The target was a carrier domain-containing protein from Candidatus Paceibacterota, possibly a single domain of it: MTAAAAILAQVSNTIAEITGNDIEEVVAEALFEDDLGMSELELEKVIRTLNKKLGINLQLETVLSEGIEDVGALAQMVAEETELG

The starting design was a 93-residue helical minibinder: SDPERFHALMQDLFARLIDARRAFETDAEEAERRLRELVAVAQANATPEQKRDIAERLLRHAGERHERRPKTPEGEAALARIKRYLRQIAENN

Here is the predicted structure of the unmutated complex.
Amino acid sequence: MTAAAAILAQVSNTIAEITGNDIEEVVAEALFEDDLGMSELELEKVIRTLNKKLGINLQLETVLSEGIEDVGALAQMVAEETELG
Amino acid sequence: SDPERFHALMQDLFARLIDARRAFETDAEEAERRLRELVAVAQANATPEQKRDIAERLLRHAGERHERRPKTPEGEAALARIKRYLRQIAENN
Repeated sequence: MTAAAAILAQVSNTIAEITGNDIEEVVAEALFEDDLGMSELELEKVIRTLNKKLGINLQLETVLSEGIEDVGALAQMVAEETELG
Repeated sequence: SDPERFHALMQDLFARLIDARRAFETDAEEAERRLRELVAVAQANATPEQKRDIAERLLRHAGERHERRPKTPEGEAALARIKRYLRQIAENN
């Protein structure tokens, strides 16, 4: 499993846990709101959980201002953050 | 093994459904082509019991997402077409 694949799996699992979506439904292409029914509050919880699990410090404001709207885009941002850490 | 393969199949089918749904925004003929491909992949790779499970799960996803969106005639028409294709997965043809 590549480092990128491992990060995507962590992001997907965290989203499924917090939102209650079926894990198979949380694919990289899935939009947070339209495809997963994720509220902004739930997205904040996902980000806080990922920060704790991975030892990074993503801000909800950054995720929103960068226009991150799908699972794959968040996973890419998380991967970049872990590399810079 | 069969559980890991079914899991991967489901992920692929959800990704295809999302892509087809988005295509309805710009190109309904392409969206329907993608749905026909989705049906073909499901039918080629699933047992009859799995086909019913697949159809049920994809129909539930499509219905739940529609319930969370503003209702428009275009959205209703797209949903109706999506449901028709998804039901074909489990039909005897």

The site was an acidic stretch of the target, with Ile23 to Glu25 and Glu33 to Leu36 in helices, and Asp22, Val27, Glu29 to Leu31 and Gly37 in loops. The binder faced it with helices 1 and 3. Every swap below was made in the binder and compared with the current lead, the best design up to that point. All structures and outcomes were computed, and none was tested by experiment.

## Step 1: positions 14, 18 and 22

Changing phenylalanine 14 to histidine, isoleucine 18 to tyrosine and arginine 22 to tryptophan made predicted binding much weaker. On helix 1, Phe14 had rested against target Glu24 and Glu25, Ile18 against Ala30 and Asp35, and Arg22 had formed a salt bridge with Asp35. The variant could not be placed reliably, perhaps because of the added bulk and lost charge.

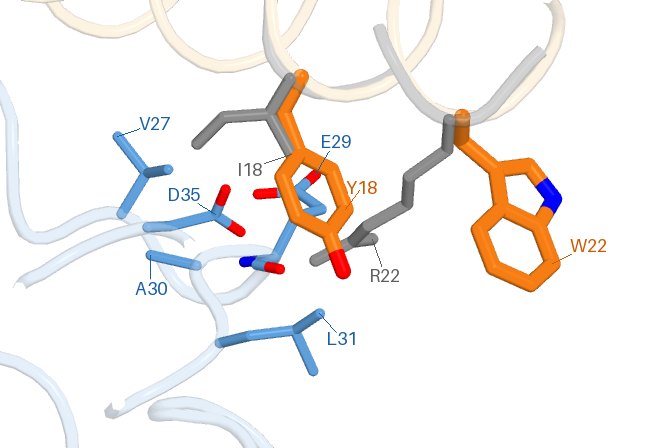
Tyr18 and Trp22 overlaid on the earlier pose near target Glu29, Ala30 and Asp35, with old side chains gray, new ones orange and target residues blue. Here and below, any dashes link polar atoms that lie close in one sampled model; the description keeps to bonds found in a majority of the models.

## Step 2: positions 10, 14 and 65

Methionine 10 to proline, phenylalanine 14 to arginine and arginine 65 to methionine were predicted to impair binding severely. No dependable pose emerged. Proline may have distorted helix 1 where Met10 met target Glu24, and methionine could not reproduce the salt bridge from Arg65, on helix 3, to target Glu25.

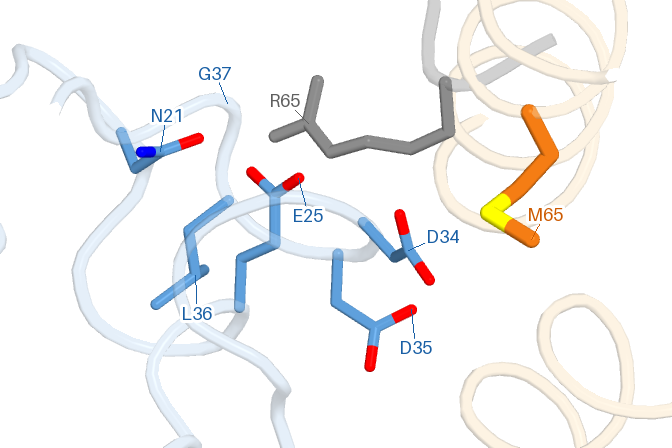
Met65 overlaid on the earlier pose beside target Asn21, Glu25 and Asp35.

## Step 3: positions 22 and 57

With arginine 22 to lysine and arginine 57 to leucine, the design was inferior by the score, and its pose was uncertain. Arg57 on helix 3 had paired with target Asp22 and Glu24, which leucine cannot do. Lysine kept its charge but may not have matched Arg22's hydrogen bond to the target Glu29 backbone.

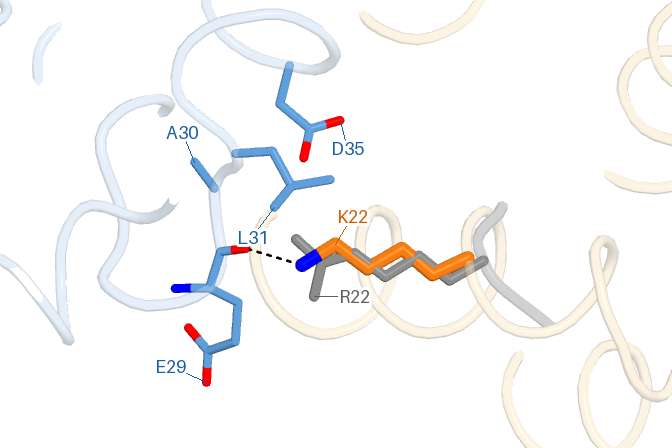
Lys22 near target Glu29, Leu31 and Asp35.

## Step 4: positions 57 and 68

Predicted binding weakened after swapping arginine 57 to serine and arginine 68 to glutamate. Arg68 on helix 3 had hydrogen-bonded to the target Leu36 backbone and touched Gly37. Losing both positive charges and adding a negative one probably suited this acidic surface poorly, and no trustworthy pose remained.

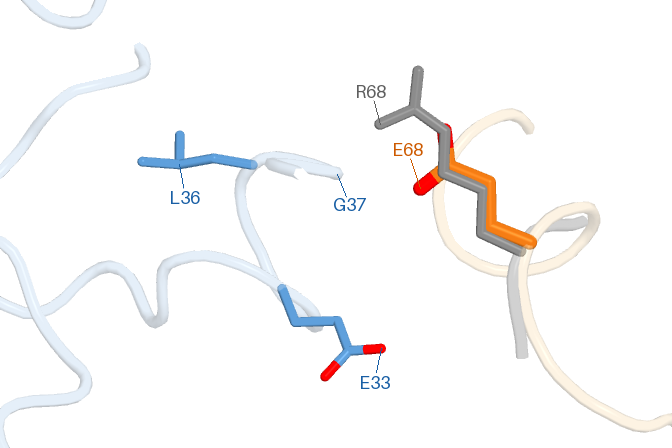
Glu68 near target Glu33, Leu36 and Gly37.

## Step 5: positions 14 and 61

Phenylalanine 14 to lysine and histidine 61 to asparagine proved far inferior by the score. Both original rings had lain against target Glu25, with His61 on helix 3 also hydrogen-bonding to it. The variant had no settled placement, suggesting that added positive charge could not replace this packing.

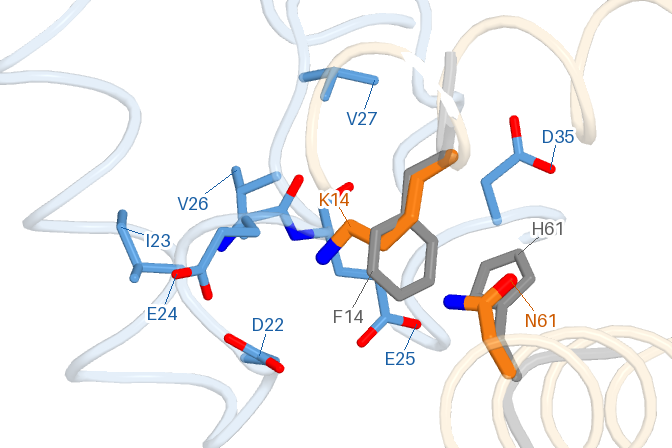
Lys14 and Asn61 overlaid on the earlier pose around target Glu24 and Glu25.

## Step 6: positions 7, 11 and 61

Histidine 7 to arginine, glutamine 11 to valine and histidine 61 to asparagine left predicted binding much weaker. His7 and Gln11 on helix 1 had both contacted target Glu24. Valine is shorter than glutamine and less comfortable in a helix, but without a reliable pose the blame could not be assigned.

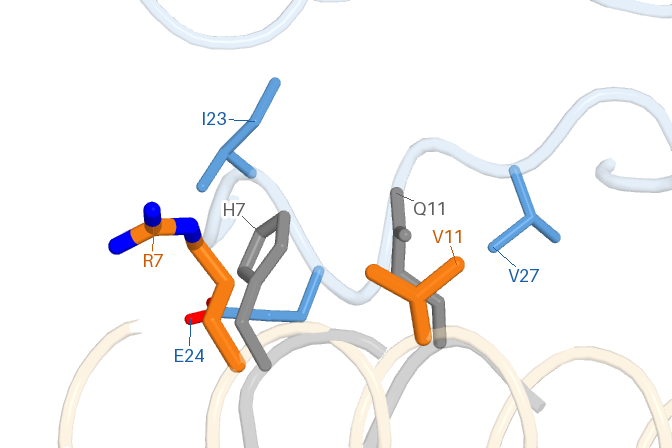
Arg7 and Val11 near target Ile23, Glu24 and Val27.

## Step 7: positions 18 and 57

Isoleucine 18 to methionine, together with arginine 57 to isoleucine, was predicted to impair binding greatly. The model found no convincing arrangement. The salt bridges to target Asp22 and Glu24 were again impossible, and flexible methionine may have fitted less neatly against target Ala30.

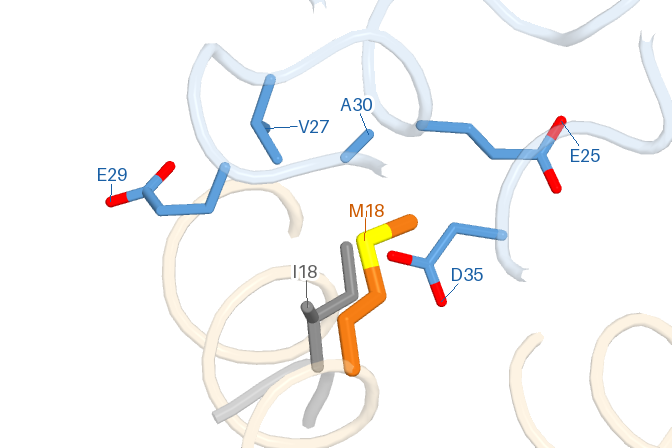
Met18 near target Glu29, Ala30 and Asp35.

## Step 8: positions 15, 22 and 65

Alanine 15 to leucine, arginine 22 to asparagine and arginine 65 to glutamine gave a far inferior score. Ala15 on helix 1 had only grazed target Val27 and Glu29. The neutral amides could offer hydrogen bonds but no salt bridges to target Asp35 or Glu25, which may explain the unresolved pose. The starting design remained the current lead.

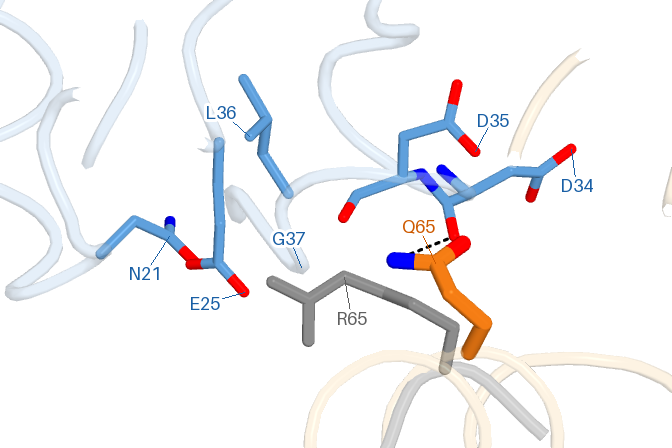
Gln65 beside target Asn21, Glu25 and Asp35.

## Step 9: positions 7 and 21

Histidine 7 to arginine and arginine 21 to methionine made predicted binding much stronger, and both swaps entered the current lead. Arg7 replaced a hydrogen bond to target Glu24 with a salt bridge. Met21 on helix 1 gave up its predecessor's salt bridge to target Asp35 and hardly reached that residue.

The surroundings shifted too. Binder Arg22 lost its bridge to target Asp35, His61 gained a hydrogen bond and packing there, and binder Asp19 came close to the like-charged target Glu29. Removing Arg21 may have relieved crowding of positive side chains around Asp35, although neither swap was tested alone.

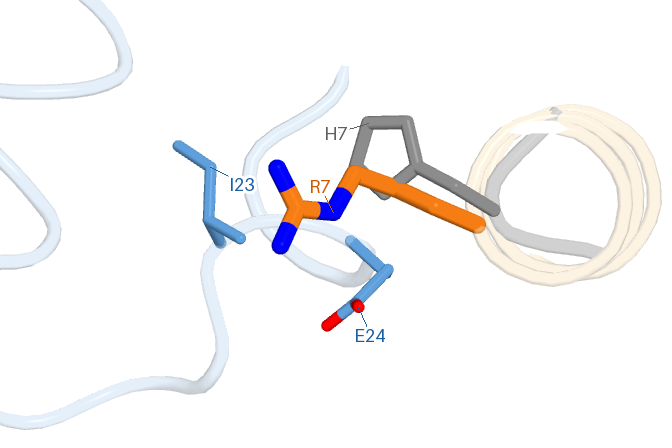
Arg7 beside target Ile23 and Glu24.

## Step 10: positions 7, 11 and 80

Arginine 7 to histidine, glutamine 11 to valine and alanine 80 to aspartate were far inferior by the score. The current lead's Gln11 had touched target Glu24 and Val27, while Ala80 on helix 4 made no lasting contact. As in step 6, a design carrying Val11 lacked a reliable pose, though Asp80 could also have disturbed the fold.

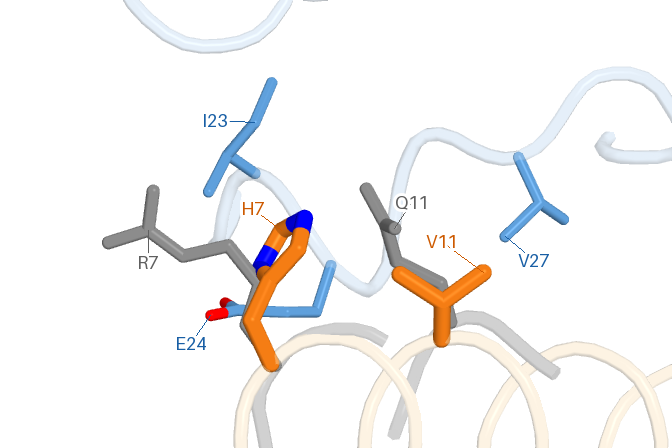
His7 and Val11 near target Glu24 and Val27.

## Step 11: positions 11, 65 and 68

Predicted binding was much weaker with glutamine 11 to phenylalanine, arginine 65 to tyrosine and arginine 68 to alanine. In the current lead, Arg65 paired with target Asp35 and Arg68 hydrogen-bonded to the Asp34 backbone. Removing both, while putting a bulky ring near target Glu24, plausibly explained why no firm pose was found.

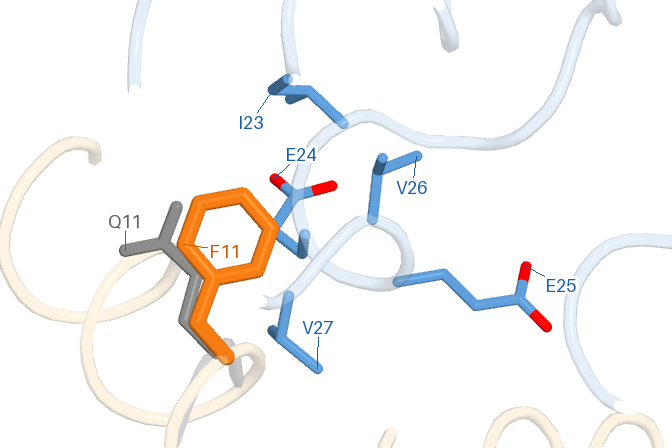
Phe11 overlaid on the earlier pose near target Glu24 and Val27.

## Step 12: positions 7, 19 and 88

Arginine 7 to histidine, aspartate 19 to leucine and glutamine 88 to glutamate were predicted to improve binding, and this variant became the current lead. His7 recovered its hydrogen bond to target Glu24. Leu19 on helix 1 packed against target Glu29, where aspartate had presented a like charge. Position 88 on helix 4 stayed clear of the target.

Binder Arg22 regained its salt bridge to target Asp35 and Arg60 gained one to target Asp22, while His61 lost its hydrogen bond to Asp35. Relief of repulsion at position 19 was a likely contributor, though not isolated. Since Arg7 proved dispensable here, Met21 may have mattered more in step 9.

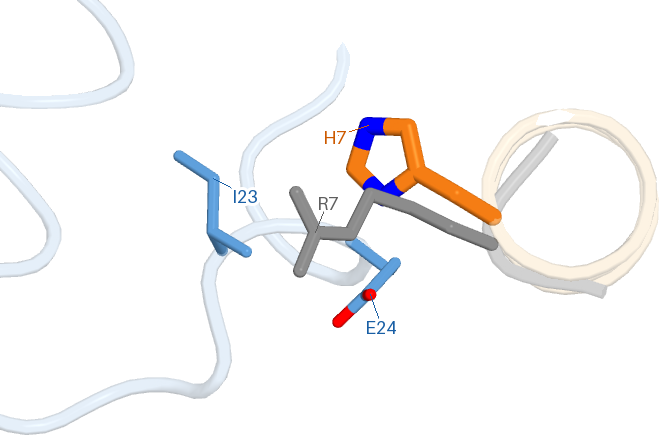
His7 beside target Ile23 and Glu24.

## Step 13: positions 18, 19 and 60

Isoleucine 18 to valine, leucine 19 to isoleucine and arginine 60 to lysine left predicted binding about the same, so the current lead stayed. Val18 lost target Ala30 but still touched Glu29 and Asp35, and Ile19 still met Glu29. Lys60 on helix 3 did not keep the salt bridge to target Asp22, suggesting that this pairing was not essential.

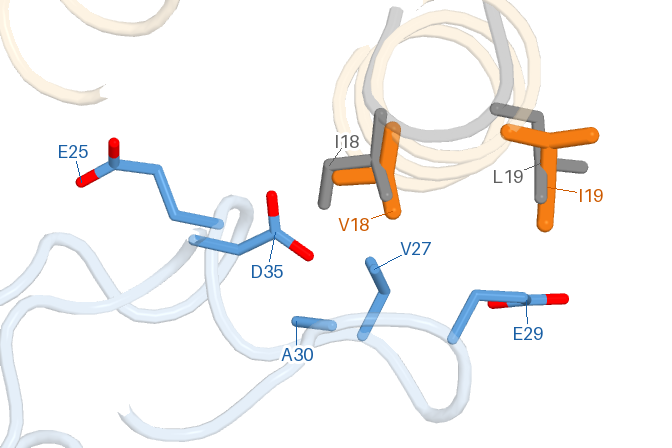
Val18 and Ile19 near target Glu29, Ala30 and Asp35.

## Step 14: positions 11, 19 and 22

The combination of glutamine 11 to arginine, leucine 19 to phenylalanine and arginine 22 to tyrosine was inferior by the score. Arg11 added hydrogen bonds to the backbone of target Ile23 and Val26, and Phe19 kept contact with Glu29. Tyr22, however, lost Arg22's hold on target Glu29, Leu31 and Asp35, which probably outweighed the gains.

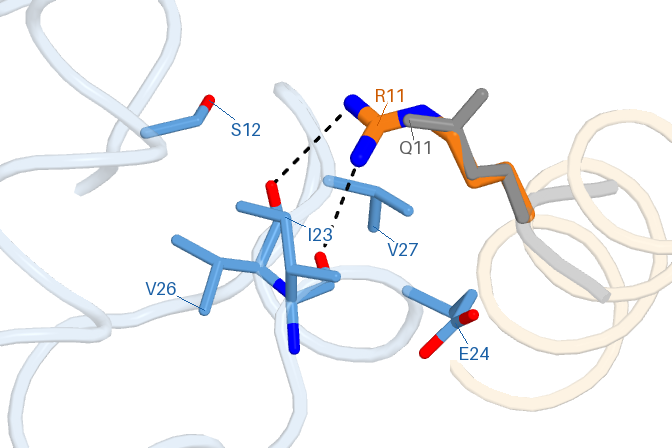
Arg11 near target Ile23, Glu24, Val26 and Val27.

## Step 15: positions 18, 19 and 57

Isoleucine 18 to proline, leucine 19 to valine and arginine 57 to asparagine were predicted to impair binding heavily. The pose became unreliable. Proline probably disrupted helix 1 opposite target Glu29 and Ala30, and asparagine lacked the length and charge to bridge target Asp22 and Glu24.

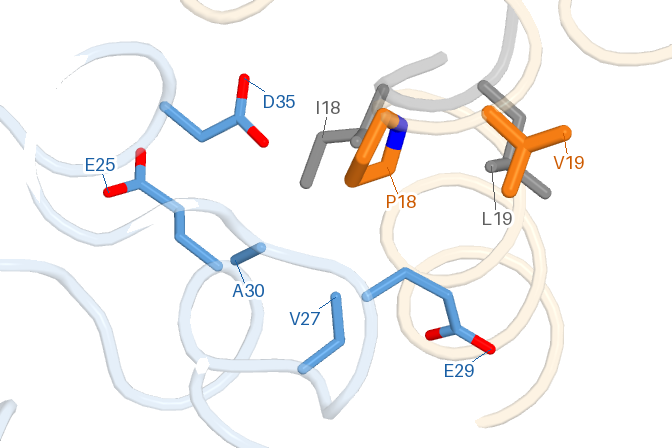
Pro18 and Val19 near target Glu29, Ala30 and Asp35.

## Step 16: positions 11, 14 and 57

After glutamine 11 to phenylalanine, phenylalanine 14 to arginine and arginine 57 to tyrosine, predicted binding was far weaker. All three original residues had contacted target Glu24. No credible pose survived, suggesting that rings and positive charges were not interchangeable around that glutamate.

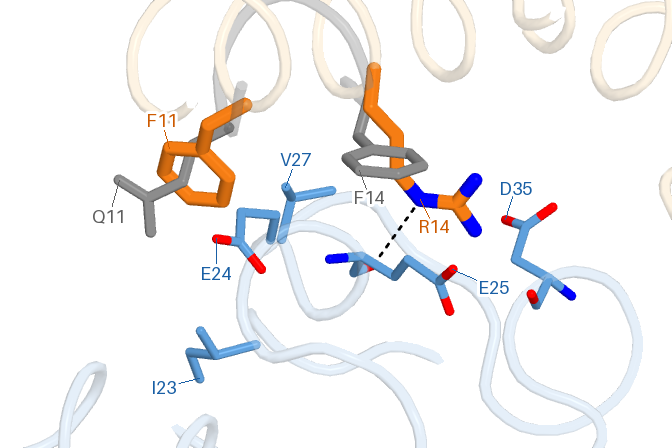
Phe11 and Arg14 near target Glu24, Glu25 and Val27.

## Step 17: positions 18 and 19

Isoleucine 18 to threonine and leucine 19 to glutamine made the design far inferior by the score. Both new residues still touched target Glu29, but Thr18 lost Ala30 and Asp35, and binder Arg22 and His61 also let go of Asp35. Threonine is about the size of the valine tolerated in step 13, so polarity at one or both positions was the likelier problem.

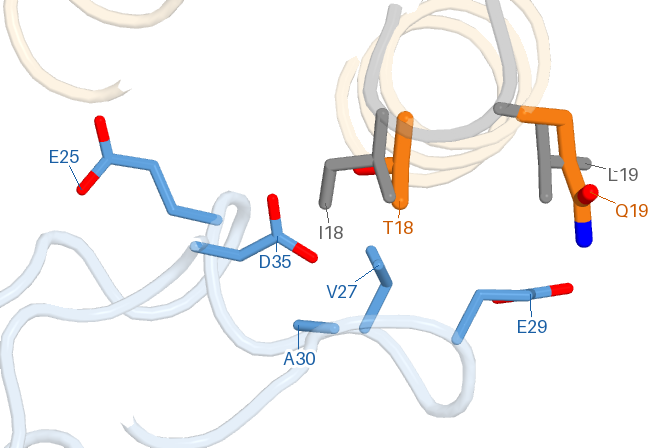
Thr18 and Gln19 near target Glu29, Ala30 and Asp35.

## Step 18: positions 19 and 61

Leucine 19 to tyrosine and histidine 61 to asparagine were predicted to impair binding. Tyr19 still lay against target Glu29. Asn61 preserved the hydrogen bond to target Glu25 but lost the packing against Glu25 and Asp35, hinting that histidine's ring mattered as well as its polarity.

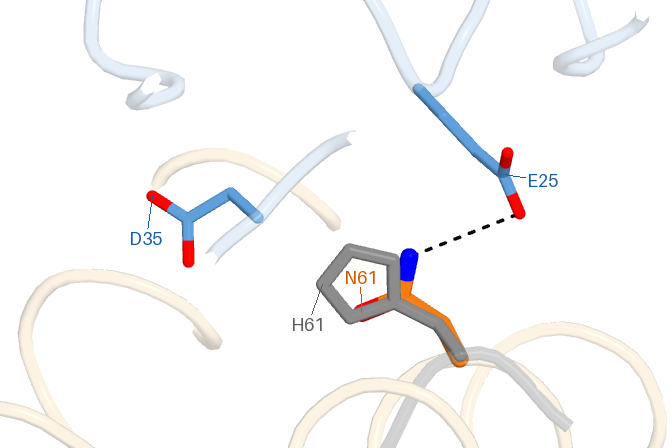
Asn61 near target Glu25 and Asp35.

## Step 19: positions 19, 68 and 69

With leucine 19 to glutamate, arginine 68 to glutamine and arginine 69 to glutamate, predicted binding was much weaker. Glu19 only brushed target Glu29, and Gln68 lost the hydrogen bonds to the backbone of target Glu33, Asp34 and Asp35. Glu69, in the loop after helix 3, gave up the salt bridge to target Asp34. Adding acids opposite an acidic surface probably compounded these losses.

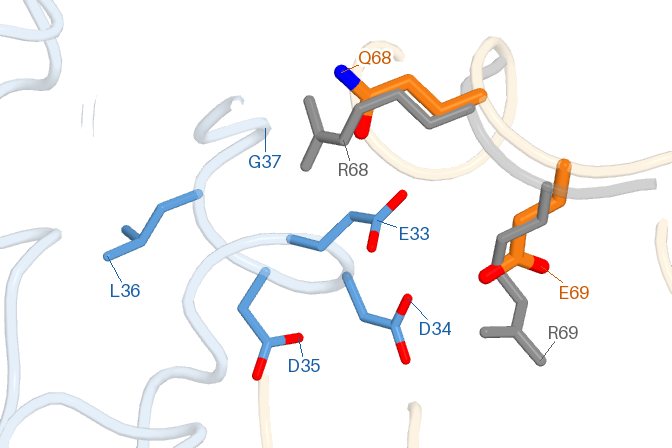
Gln68 and Glu69 near target Glu33, Asp34 and Gly37.

## The resulting design

The best design came from step 12: SDPERFHALMQDLFARLILAMRAFETDAEEAERRLRELVAVAQANATPEQKRDIAERLLRHAGERHERRPKTPEGEAALARIKRYLREIAENN

It differed from the start by aspartate 19 to leucine, arginine 21 to methionine and glutamine 88 to glutamate. It was far superior by the score, and its interface was modelled with confidence.

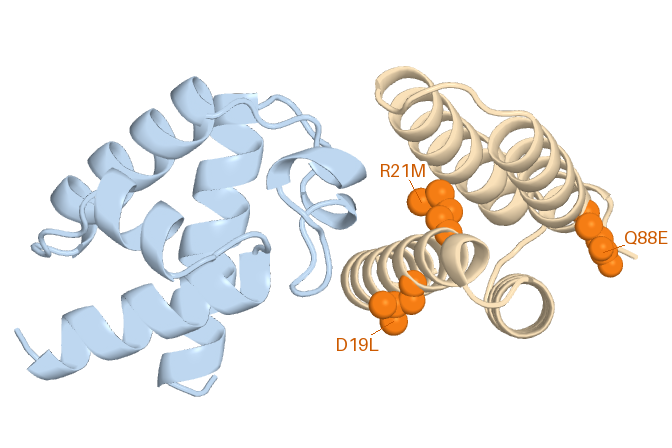
The final complex, with the target pale blue, the binder pale orange and the side chains that differ from the start as orange spheres.

## What the target favors

Every step combined swaps, so preferences at single positions remain inferences. The predictions favored binder arginines at 57 for target Asp22 and Glu24, at 22 and 65 for Asp35, at 68 for the Glu33 to Asp35 backbone, and at 69 for Asp34. Every variant that replaced one of these scored lower. More positive charge was not always favored, since the best design had Met21 and His7.

Packing appeared to matter alongside charge. The predictions favored binder Phe14 and His61 against target Glu25, with His7, Met10 and Gln11 around Glu24. Opposite target Glu29 and Ala30, they favored branched nonpolar side chains: isoleucine or valine at binder position 18, and leucine or isoleucine at 19. They disfavored prolines in helix 1, polar replacements at 14 and 18, and acids at 19, 68 or 69 facing the target's own negative charges.